Heavy- and light-chain mutations at an antibody interface with a Streptomyces recombinase family protein

The target is a recombinase family protein from an unclassified Streptomyces, and the sequence shown may be one domain of it. The binder is an antibody Fv, a paired heavy-chain and light-chain variable domain. Structures and outcomes alike are computed, not measured: binding effects are predicted by scoring modelled interfaces, and whether any design really binds is unknown. Residues are numbered sequentially along each chain as shown.

Target sequence: MKPLIYGYMRLFSDVTDQQVYATEQEMRRFAQAAGFQLAAVFHDVESGSHEAFYELGVALRRADAHDVVLPSLPHLSTNDVLQDALLDCLEDRFQAQVHVLATPATQDNLSPADKR

Starting design: VH: QVQLQQSDAELVKPGASVKISCKASGYDFIFNELHWVKQKPEQGLEWIGYILPVYDYIKYNEKFKGKATLTADKSSSTAYMQLNSLTSEDSAVYFCKMNDFEYWGQGTTLTVSS VL: DIVMTQSQKFMSTSLGNRVSVTCKASQNVGKRVAWFQQKPGQSPKTLIYSASDRASGVPDRFTGSGSGTDFTLTINNVQSEDLAEYFCQQHTKTSTTFGGGTKLEIK

Predicted structure:
Amino acid sequence: MKPLIYGYMRLFSDVTDQQVYATEQEMRRFAQAAGFQLAAVFHDVESGSHEAFYELGVALRRADAHDVVLPSLPHLSTNDVLQDALLDCLEDRFQAQVHVLATPATQDNLSPADKR
Amino acid sequence: QVQLQQSDAELVKPGASVKISCKASGYDFIFNELHWVKQKPEQGLEWIGYILPVYDYIKYNEKFKGKATLTADKSSSTAYMQLNSLTSEDSAVYFCKMNDFEYWGQGTTLTVSS
Amino acid sequence: DIVMTQSQKFMSTSLGNRVSVTCKASQNVGKRVAWFQQKPGQSPKTLIYSASDRASGVPDRFTGSGSGTDFTLTINNVQSEDLAEYFCQQHTKTSTTFGGGTKLEIK
């Protein structure tokens, strides 16, 4: 049985449904290539909200899962201090390895926040 | 608007323990880390650690492990720092603060005197 | 641990002048540096985060610059209310440490 991986992403205010779908497909491709089963993708839909991040932690515990994939670190937070605290939490509290997707050299619809 | 309101000054004897509070309002207390900082007269600032209330996740400065204990009450949006086995070296002003760019509490003066 | 050094403990200037407060990290910290202002008898106030980003409500005469190990807080057109002590801070996953502070006096 393949180990589970969970996705997490933030829906920035200018993101389209096609961009969300494309990012989820990138997560699926990463999981397949790395030998994981992508179990779910959690989405935080408002600026500064972390309710889906909380649900990610619940899922990791319930499934005894230890792998998380993000599109990029700014999806956790654009604030570097909070970003580090959330990473520390995933790594230390949940014993999770955090994987970051490779960013294409050009993305036509990226906002300034997404470039982080 | 963000506000961090700390408990009143404390005068305590060596060997005792003290619990300092920091009540937060105006922001999402549960999903933001809250830091504690020590300031001694003429000696500058030392970072003690932070608590991320959503998971009760705590990171300490190694210097303060065993000295400080950080907790949070999510229902009251209040963070606490307990300082144990007090000595005169613990006499300082203690601040809570929200992340790098936002807000500091007003400070709590602790005096440890025999 | 990463030591943040503010080599000048005291600086004196006149109203309207430009002053620069420096801070040197013992290791590369990228742009993970903040600057704080502490007026006598008050709690610190965040001026700059991420080396160069002004906090909300901070006048544009305060600017931060630098990356890696050398950081500068520049105060243009110094005002009487700028009488304070200024601290740098680094935040990396390894630690959070503060500089020793620089007291600014206004003649």

In its modelled pose, the starting design sits on a largely helical surface of the target. One part is nonpolar and aromatic, with target F53, Y54, V81, L82, A85, C89 and F94; threaded through it are the acidic residues D80, D84, D88, E91 and D92. The heavy chain covers most of this surface. Its F31 and V54 lie on target Y54, E33 sits over V81, L82 and A85, and Y55 reaches F53, Y54, G57, C89, R93 and F94. Heavy-chain Y50 and Y57 hydrogen-bond to D88 and D92, and K59 forms a salt bridge with D88. In the third heavy-chain loop, N99 and D100 contact V81 and F101 contacts N79. The light chain adds mostly charge: R32 pairs with D84, K93 pairs with D88 and E91, and H91 hydrogen-bonds to D84. This starting design is the first parent.

The first design carries N to S at heavy-chain position 99. Regarding the target, this variant is predicted to be about as good a binder as the parent. N99 rests on target V81, and S99 does the same. Small contacts from heavy-chain Y55 to R93 and from D100 to V81 disappear. Both side chains are small and polar, which may be why the exchange is nearly neutral. The starting design remains the parent.

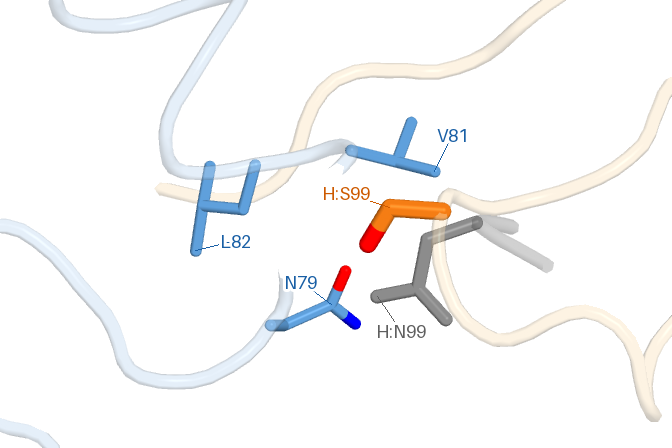
Heavy-chain N99S, with the old side chain in gray, the new one in orange and target residues N79, V81 and L82 in blue. Throughout, dashed lines are the polar contacts of just the one model drawn; the text goes by what most predictions agree on, which may be fewer bonds.

The next design changes N to Q at heavy-chain position 32. Under this mutation, predicted affinity for the target goes down by a large margin. N32 makes only a glancing contact with target L82, and the model does not place Q32 with confidence. So slight a contact does not explain so large a loss. The parent is unchanged.

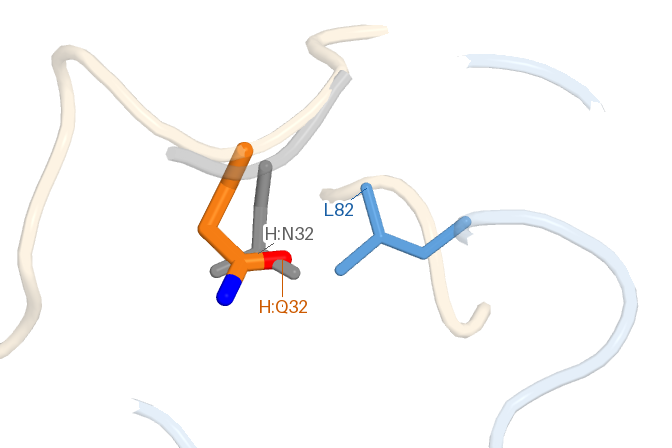
Heavy-chain N32Q near target L82.

On the light chain, the next design replaces R with Y at position 32. Predicted outcome: a large loss of affinity. R32 lies against target D80 and forms a salt bridge with D84, whereas the modelled interface with Y32 is not confident. The likely reason is charge, since tyrosine is neutral and cannot pair with the acids as arginine does. The parent stays in place.

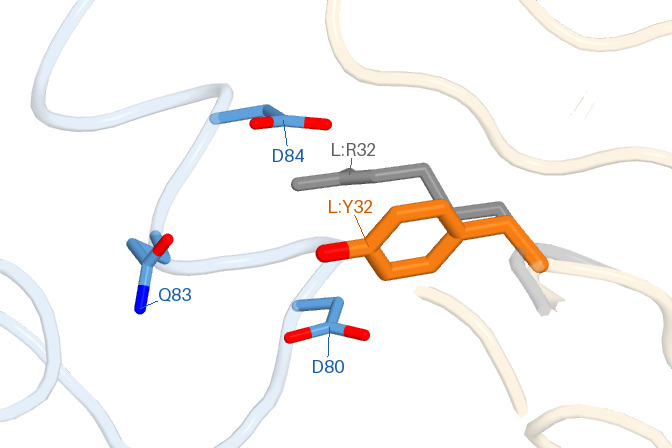
Light-chain R32Y, laid onto the earlier design's pose, with target D80, Q83 and D84.

Heavy-chain position 50 comes next, with Y to H. Regarding the target, this variant is predicted to be a far worse binder than the parent. Y50 packs against A85 and hydrogen-bonds to D88; for H50 the model offers no dependable placement. Histidine is smaller than tyrosine, so it may fill this spot less well. The mutation is not carried forward.

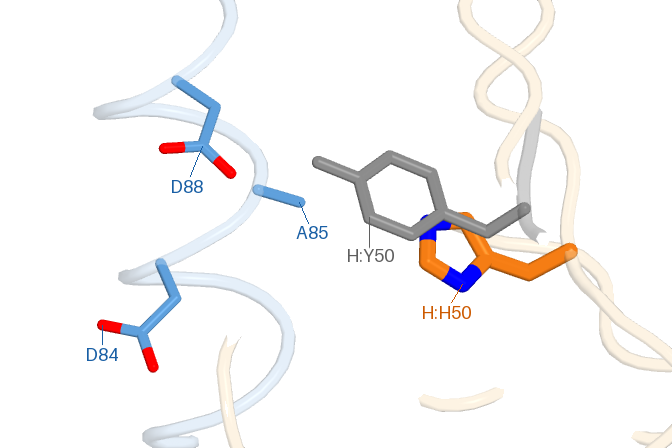
Heavy-chain Y50H with target D84, A85 and D88.

The following design combines three heavy-chain mutations: L to W at position 52, Y to P at position 57 and F to L at position 101. With all three, predicted affinity falls sharply. In the parent, L52 touches C89, Y57 packs on D88, C89 and D92 with a hydrogen bond to D92, and F101 lies on N79. None of the replacements is placed confidently. Proline cannot supply the side-chain hydrogen bond of Y57, which may contribute, but the three effects cannot be separated. The parent is retained.

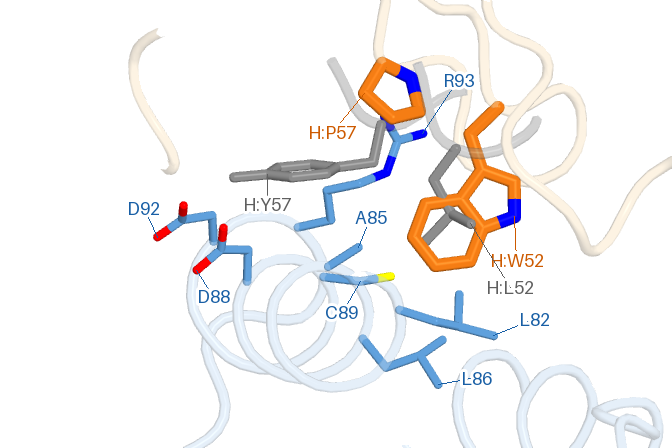
Heavy-chain Y57P and L52W with target L82, A85, L86, D88, C89, D92 and R93.

Next is Y to D at heavy-chain position 55. Predicted outcome: a large loss of affinity. Y55 is the most connected residue of the parent. It packs across F53, Y54, G57, C89, R93 and F94, its side chain hydrogen-bonds to the backbone of Y54 and G57, and its own backbone bonds to R93. The pose with D55 is uncertain. A small, charged side chain is probably a poor substitute for an aromatic ring among F53, Y54 and F94. The parent does not change.

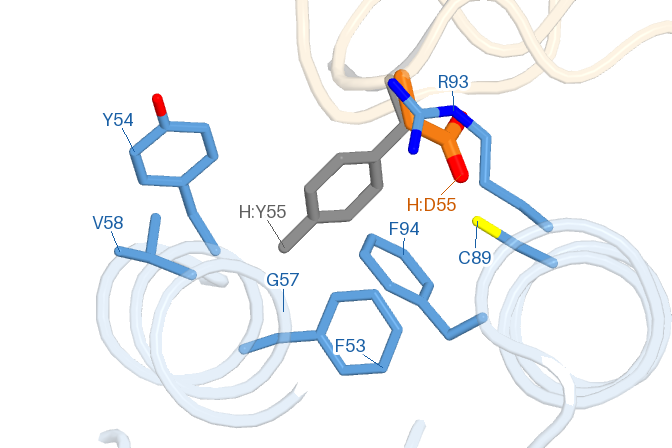
Heavy-chain Y55D, laid onto the earlier design's pose, with target F53, Y54, G57, V58, C89, R93 and F94.

At heavy-chain position 33, the next design changes E to R. Regarding the target, this variant is modelled as a far worse binder than the parent. E33 packs on V81, L82 and A85, and R33 has no reliable placement there. Reversing the charge still leaves a charged side chain, now a longer one, over a nonpolar patch, which may account for the loss. The same parent continues.

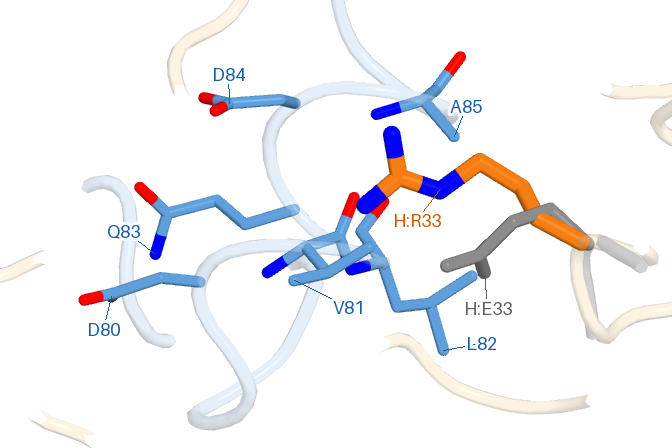
Heavy-chain E33R, laid onto the earlier design's pose, with target D80, V81, L82, Q83, D84 and A85.

Position 50 of the heavy chain is mutated again, this time Y to N. Predicted affinity for the target goes down, again by a large margin. The packing on A85 and the hydrogen bond to D88 are no longer confidently modelled. Asparagine is polar but has no ring and, like histidine, is smaller than tyrosine, so lost bulk is a plausible cause. The parent stands.

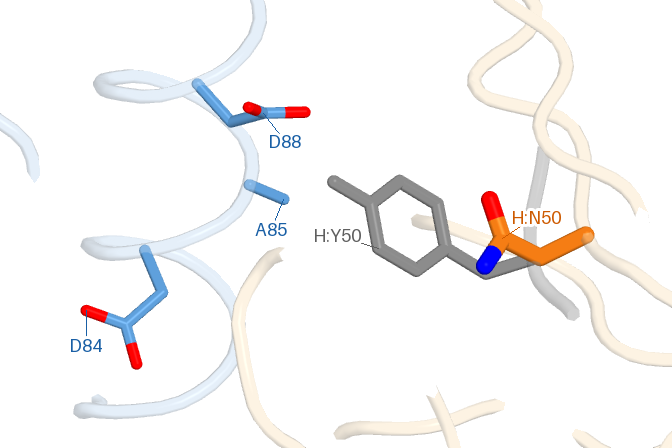
Heavy-chain Y50N with target D84, A85 and D88.

The next design changes Y to L at heavy-chain position 57. Predicted outcome: a large loss of affinity. Y57 packs on D88, C89 and D92 and hydrogen-bonds to D92, while L57 is not confidently posed. Leucine is nonpolar and cannot form that side-chain hydrogen bond, which probably matters beside two acids. The parent is kept.

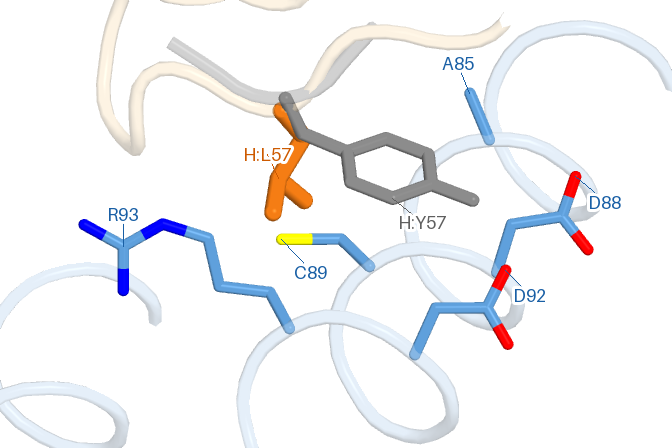
Heavy-chain Y57L, laid onto the earlier design's pose, with target A85, D88, C89, D92 and R93.

Heavy-chain position 32 returns with N to G. Regarding the target, this variant is predicted to bind far worse than the parent. Here the side chain is removed rather than lengthened, and confidence in the pose is again lost. The faint contact with L82 does not explain why. The starting design is still the parent.

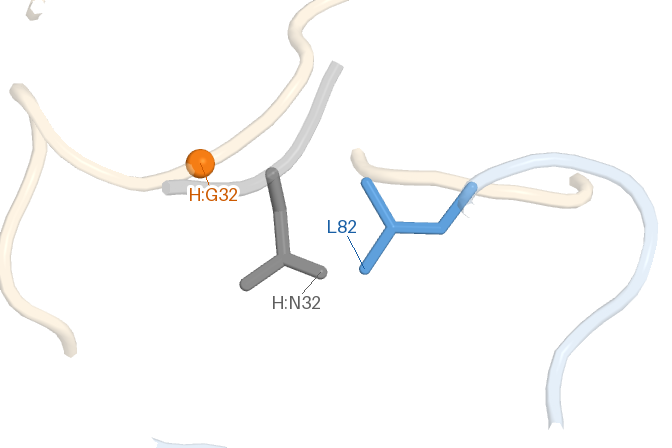
Heavy-chain N32G, laid onto the earlier design's pose, with target L82.

V to A at heavy-chain position 54 follows. Under this mutation, predicted affinity for the target goes up. V54 packs on target Y54, and the smaller A54 scarcely reaches it. Elsewhere, L52 gains contact with A85, K59 with D88, and D100 a hydrogen bond to N79; E33 loses A85, and Y55 loses R93 and its side-chain bond to the backbone of Y54. Trimming the side chain may let neighbors settle differently, though the mixed contacts do not settle the matter. This design becomes the parent.

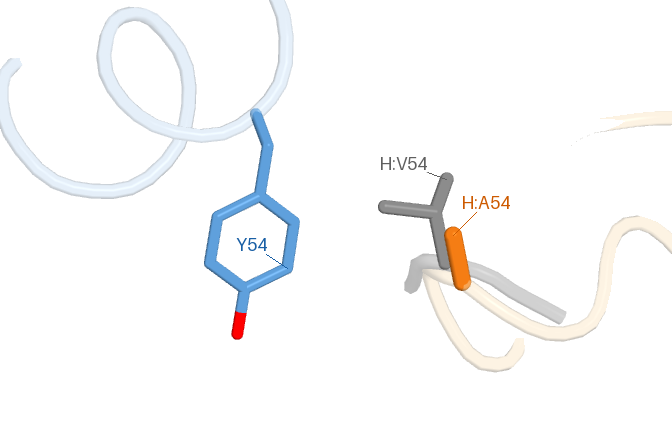
Heavy-chain V54A with target Y54.

In the new parent, F is changed to T at heavy-chain position 31. Predicted outcome: a large loss of affinity. F31 packs on H50 and Y54; T31 keeps H50 but loses Y54. Threonine is small and has no aromatic ring to set against that tyrosine, a likely reason for the drop. The V54A design remains the parent.

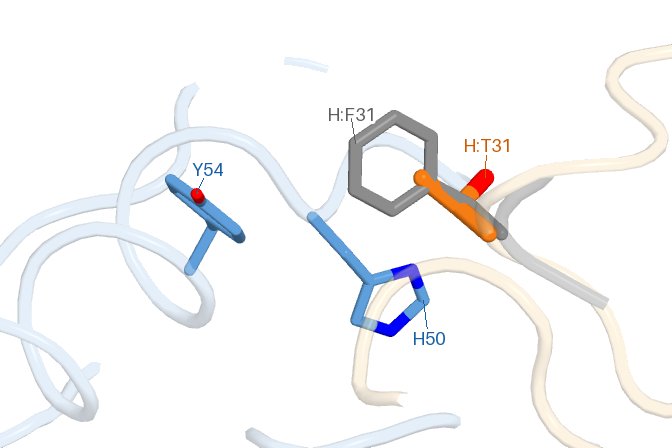
Heavy-chain F31T with target H50 and Y54.

The next design joins heavy-chain Y to F at position 55 and D to G at position 56 with light-chain T to Y at position 92. Regarding the target, the triple variant is predicted to be a far worse binder than the parent. Y55 packs on F53, Y54, C89 and F94, while D56 and T92 only brush R93 and D84. None of the three new residues is confidently placed, and the contacts do not show which mutation is responsible. The parent is unchanged.

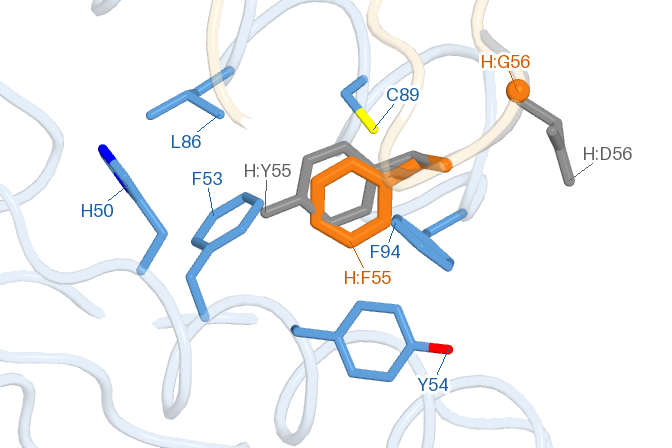
Heavy-chain Y55F and D56G, laid onto the earlier design's pose, with target H50, F53, Y54, L86, C89 and F94.

On the light chain, H is changed to D at position 91. Predicted affinity for the target drops steeply. H91 packs on V81 in this parent, and D91 has no trustworthy pose. A negative charge is likely unwelcome close to D80 and D84. The parent is kept.

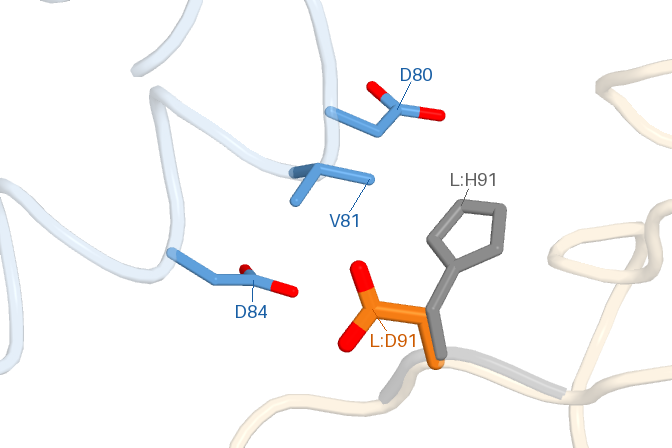
Light-chain H91D, laid onto the earlier design's pose, with target D80, V81 and D84.

Three heavy-chain mutations then come together: E to L at position 33, N to T at position 99 and D to P at position 100. Predicted outcome: a gain of affinity. L33 packs on V81, L82 and A85, where E33 met only the first two. T99 keeps V81. P100 packs on N79 and L82, giving up the hydrogen bond of D100 to N79. Y50 also loses its bond to D88, L52 its contact with A85 and Y57 its contact with R93. Replacing two acids with nonpolar residues probably suits this patch, but the shares cannot be divided. This design becomes the parent.

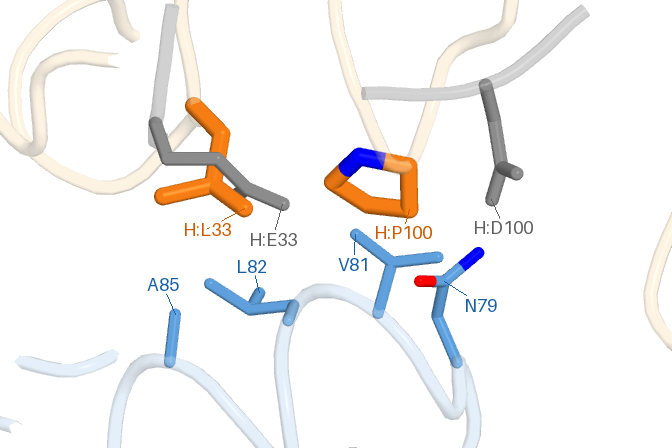
Heavy-chain E33L and D100P with target N79, V81, L82 and A85.

From this parent, L is changed to F at heavy-chain position 33. Regarding the target, this variant is predicted to be a far worse binder than the parent. F33 keeps L82 and A85 but exchanges V81 for L86, while A54, Y55 and Y57 gain contacts with Y54, G57 and R93. The contact list does not explain the loss; the extra bulk of phenylalanine is one possibility. L33 stays in the parent.

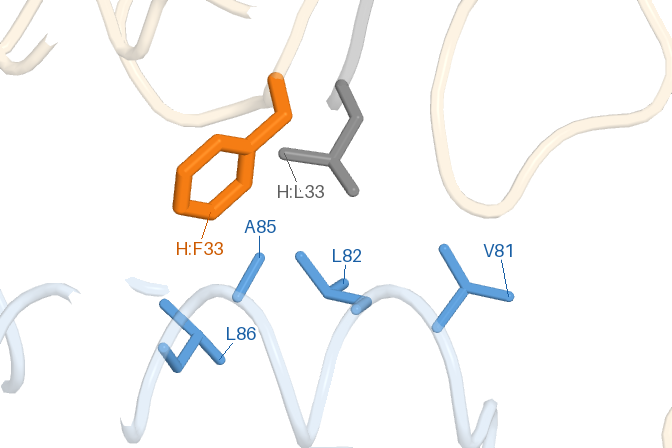
Heavy-chain L33F with target V81, L82, A85 and L86.

F to T at heavy-chain position 31 is then repeated in this newer parent. Predicted affinity for the target goes down, plainly but less drastically than before. As earlier, T31 holds H50 and loses Y54, consistent with a missing aromatic partner. The parent keeps F31.

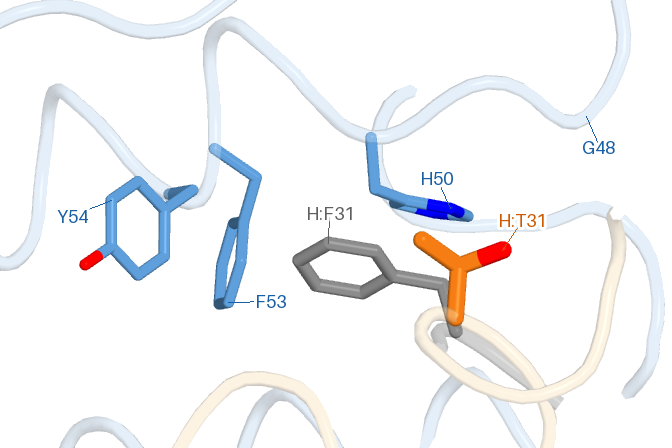
Heavy-chain F31T with target G48, H50, F53 and Y54.

Y to F at heavy-chain position 55 is now made alone. Predicted outcome: a gain of affinity. Y55 hydrogen-bonds through its side chain to the backbone of F53, and F55 gives that up. The ring still packs on F53, Y54, C89 and F94 and adds G57, the backbone bond to R93 persists, and L52 regains C89. A less polar ring may simply suit these nonpolar neighbors better. This design replaces the parent.

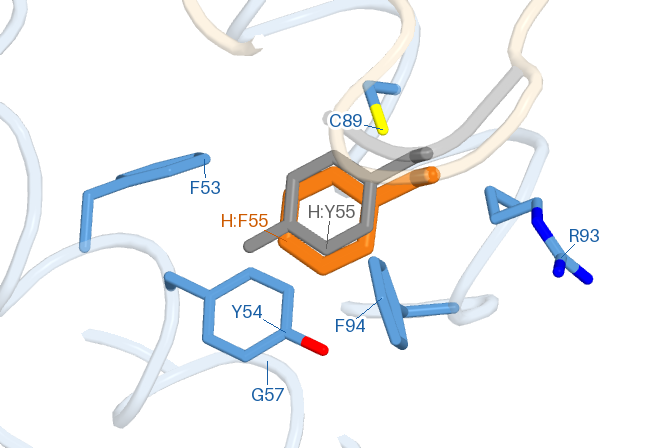
Heavy-chain Y55F with target F53, Y54, G57, C89, R93 and F94.

It is also the best design overall, predicted to bind far better than the starting design. It carries heavy-chain E33L, V54A, Y55F, N99T and D100P on an unchanged light chain.

Best design: VH: QVQLQQSDAELVKPGASVKISCKASGYDFIFNLLHWVKQKPEQGLEWIGYILPAFDYIKYNEKFKGKATLTADKSSSTAYMQLNSLTSEDSAVYFCKMTPFEYWGQGTTLTVSS VL: DIVMTQSQKFMSTSLGNRVSVTCKASQNVGKRVAWFQQKPGQSPKTLIYSASDRASGVPDRFTGSGSGTDFTLTINNVQSEDLAEYFCQQHTKTSTTFGGGTKLEIK

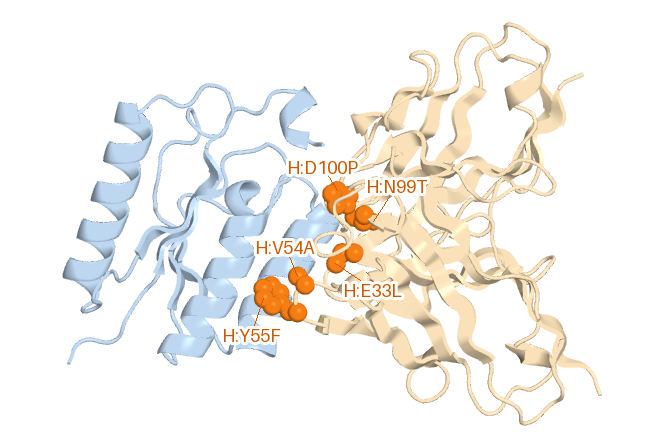
The whole final complex, with the target in pale blue, the binder in pale orange and the side chains that differ from the start as orange spheres.

Taken together, the predictions favor a binder that matches a nonpolar, aromatic surface while answering the acids around it. On the heavy chain, position 55 wants an aromatic ring: phenylalanine is preferred to tyrosine in the one design that isolates the exchange, and aspartate fails. Position 31 also favors phenylalanine, against target Y54. Position 33 favors leucine, as arginine and phenylalanine both fare badly, though the gain over glutamate arrives with two other mutations. Position 54 favors alanine over valine. Positions 50 and 57 favor tyrosine, near D88 and D92. Position 32 favors asparagine for reasons the contacts do not reveal. Position 99 tolerates small polar residues, and proline at 100 is supported only as part of a group. On the light chain, arginine at 32 answers D80 and D84, and histidine at 91 is preferred to aspartate. K93 pairs with D88 but is never varied, so its importance is untested. What the predictions advise against is added negative charge facing the target's acids, charge over V81, L82 and A85, and the loss of aromatic rings around Y54 and F94.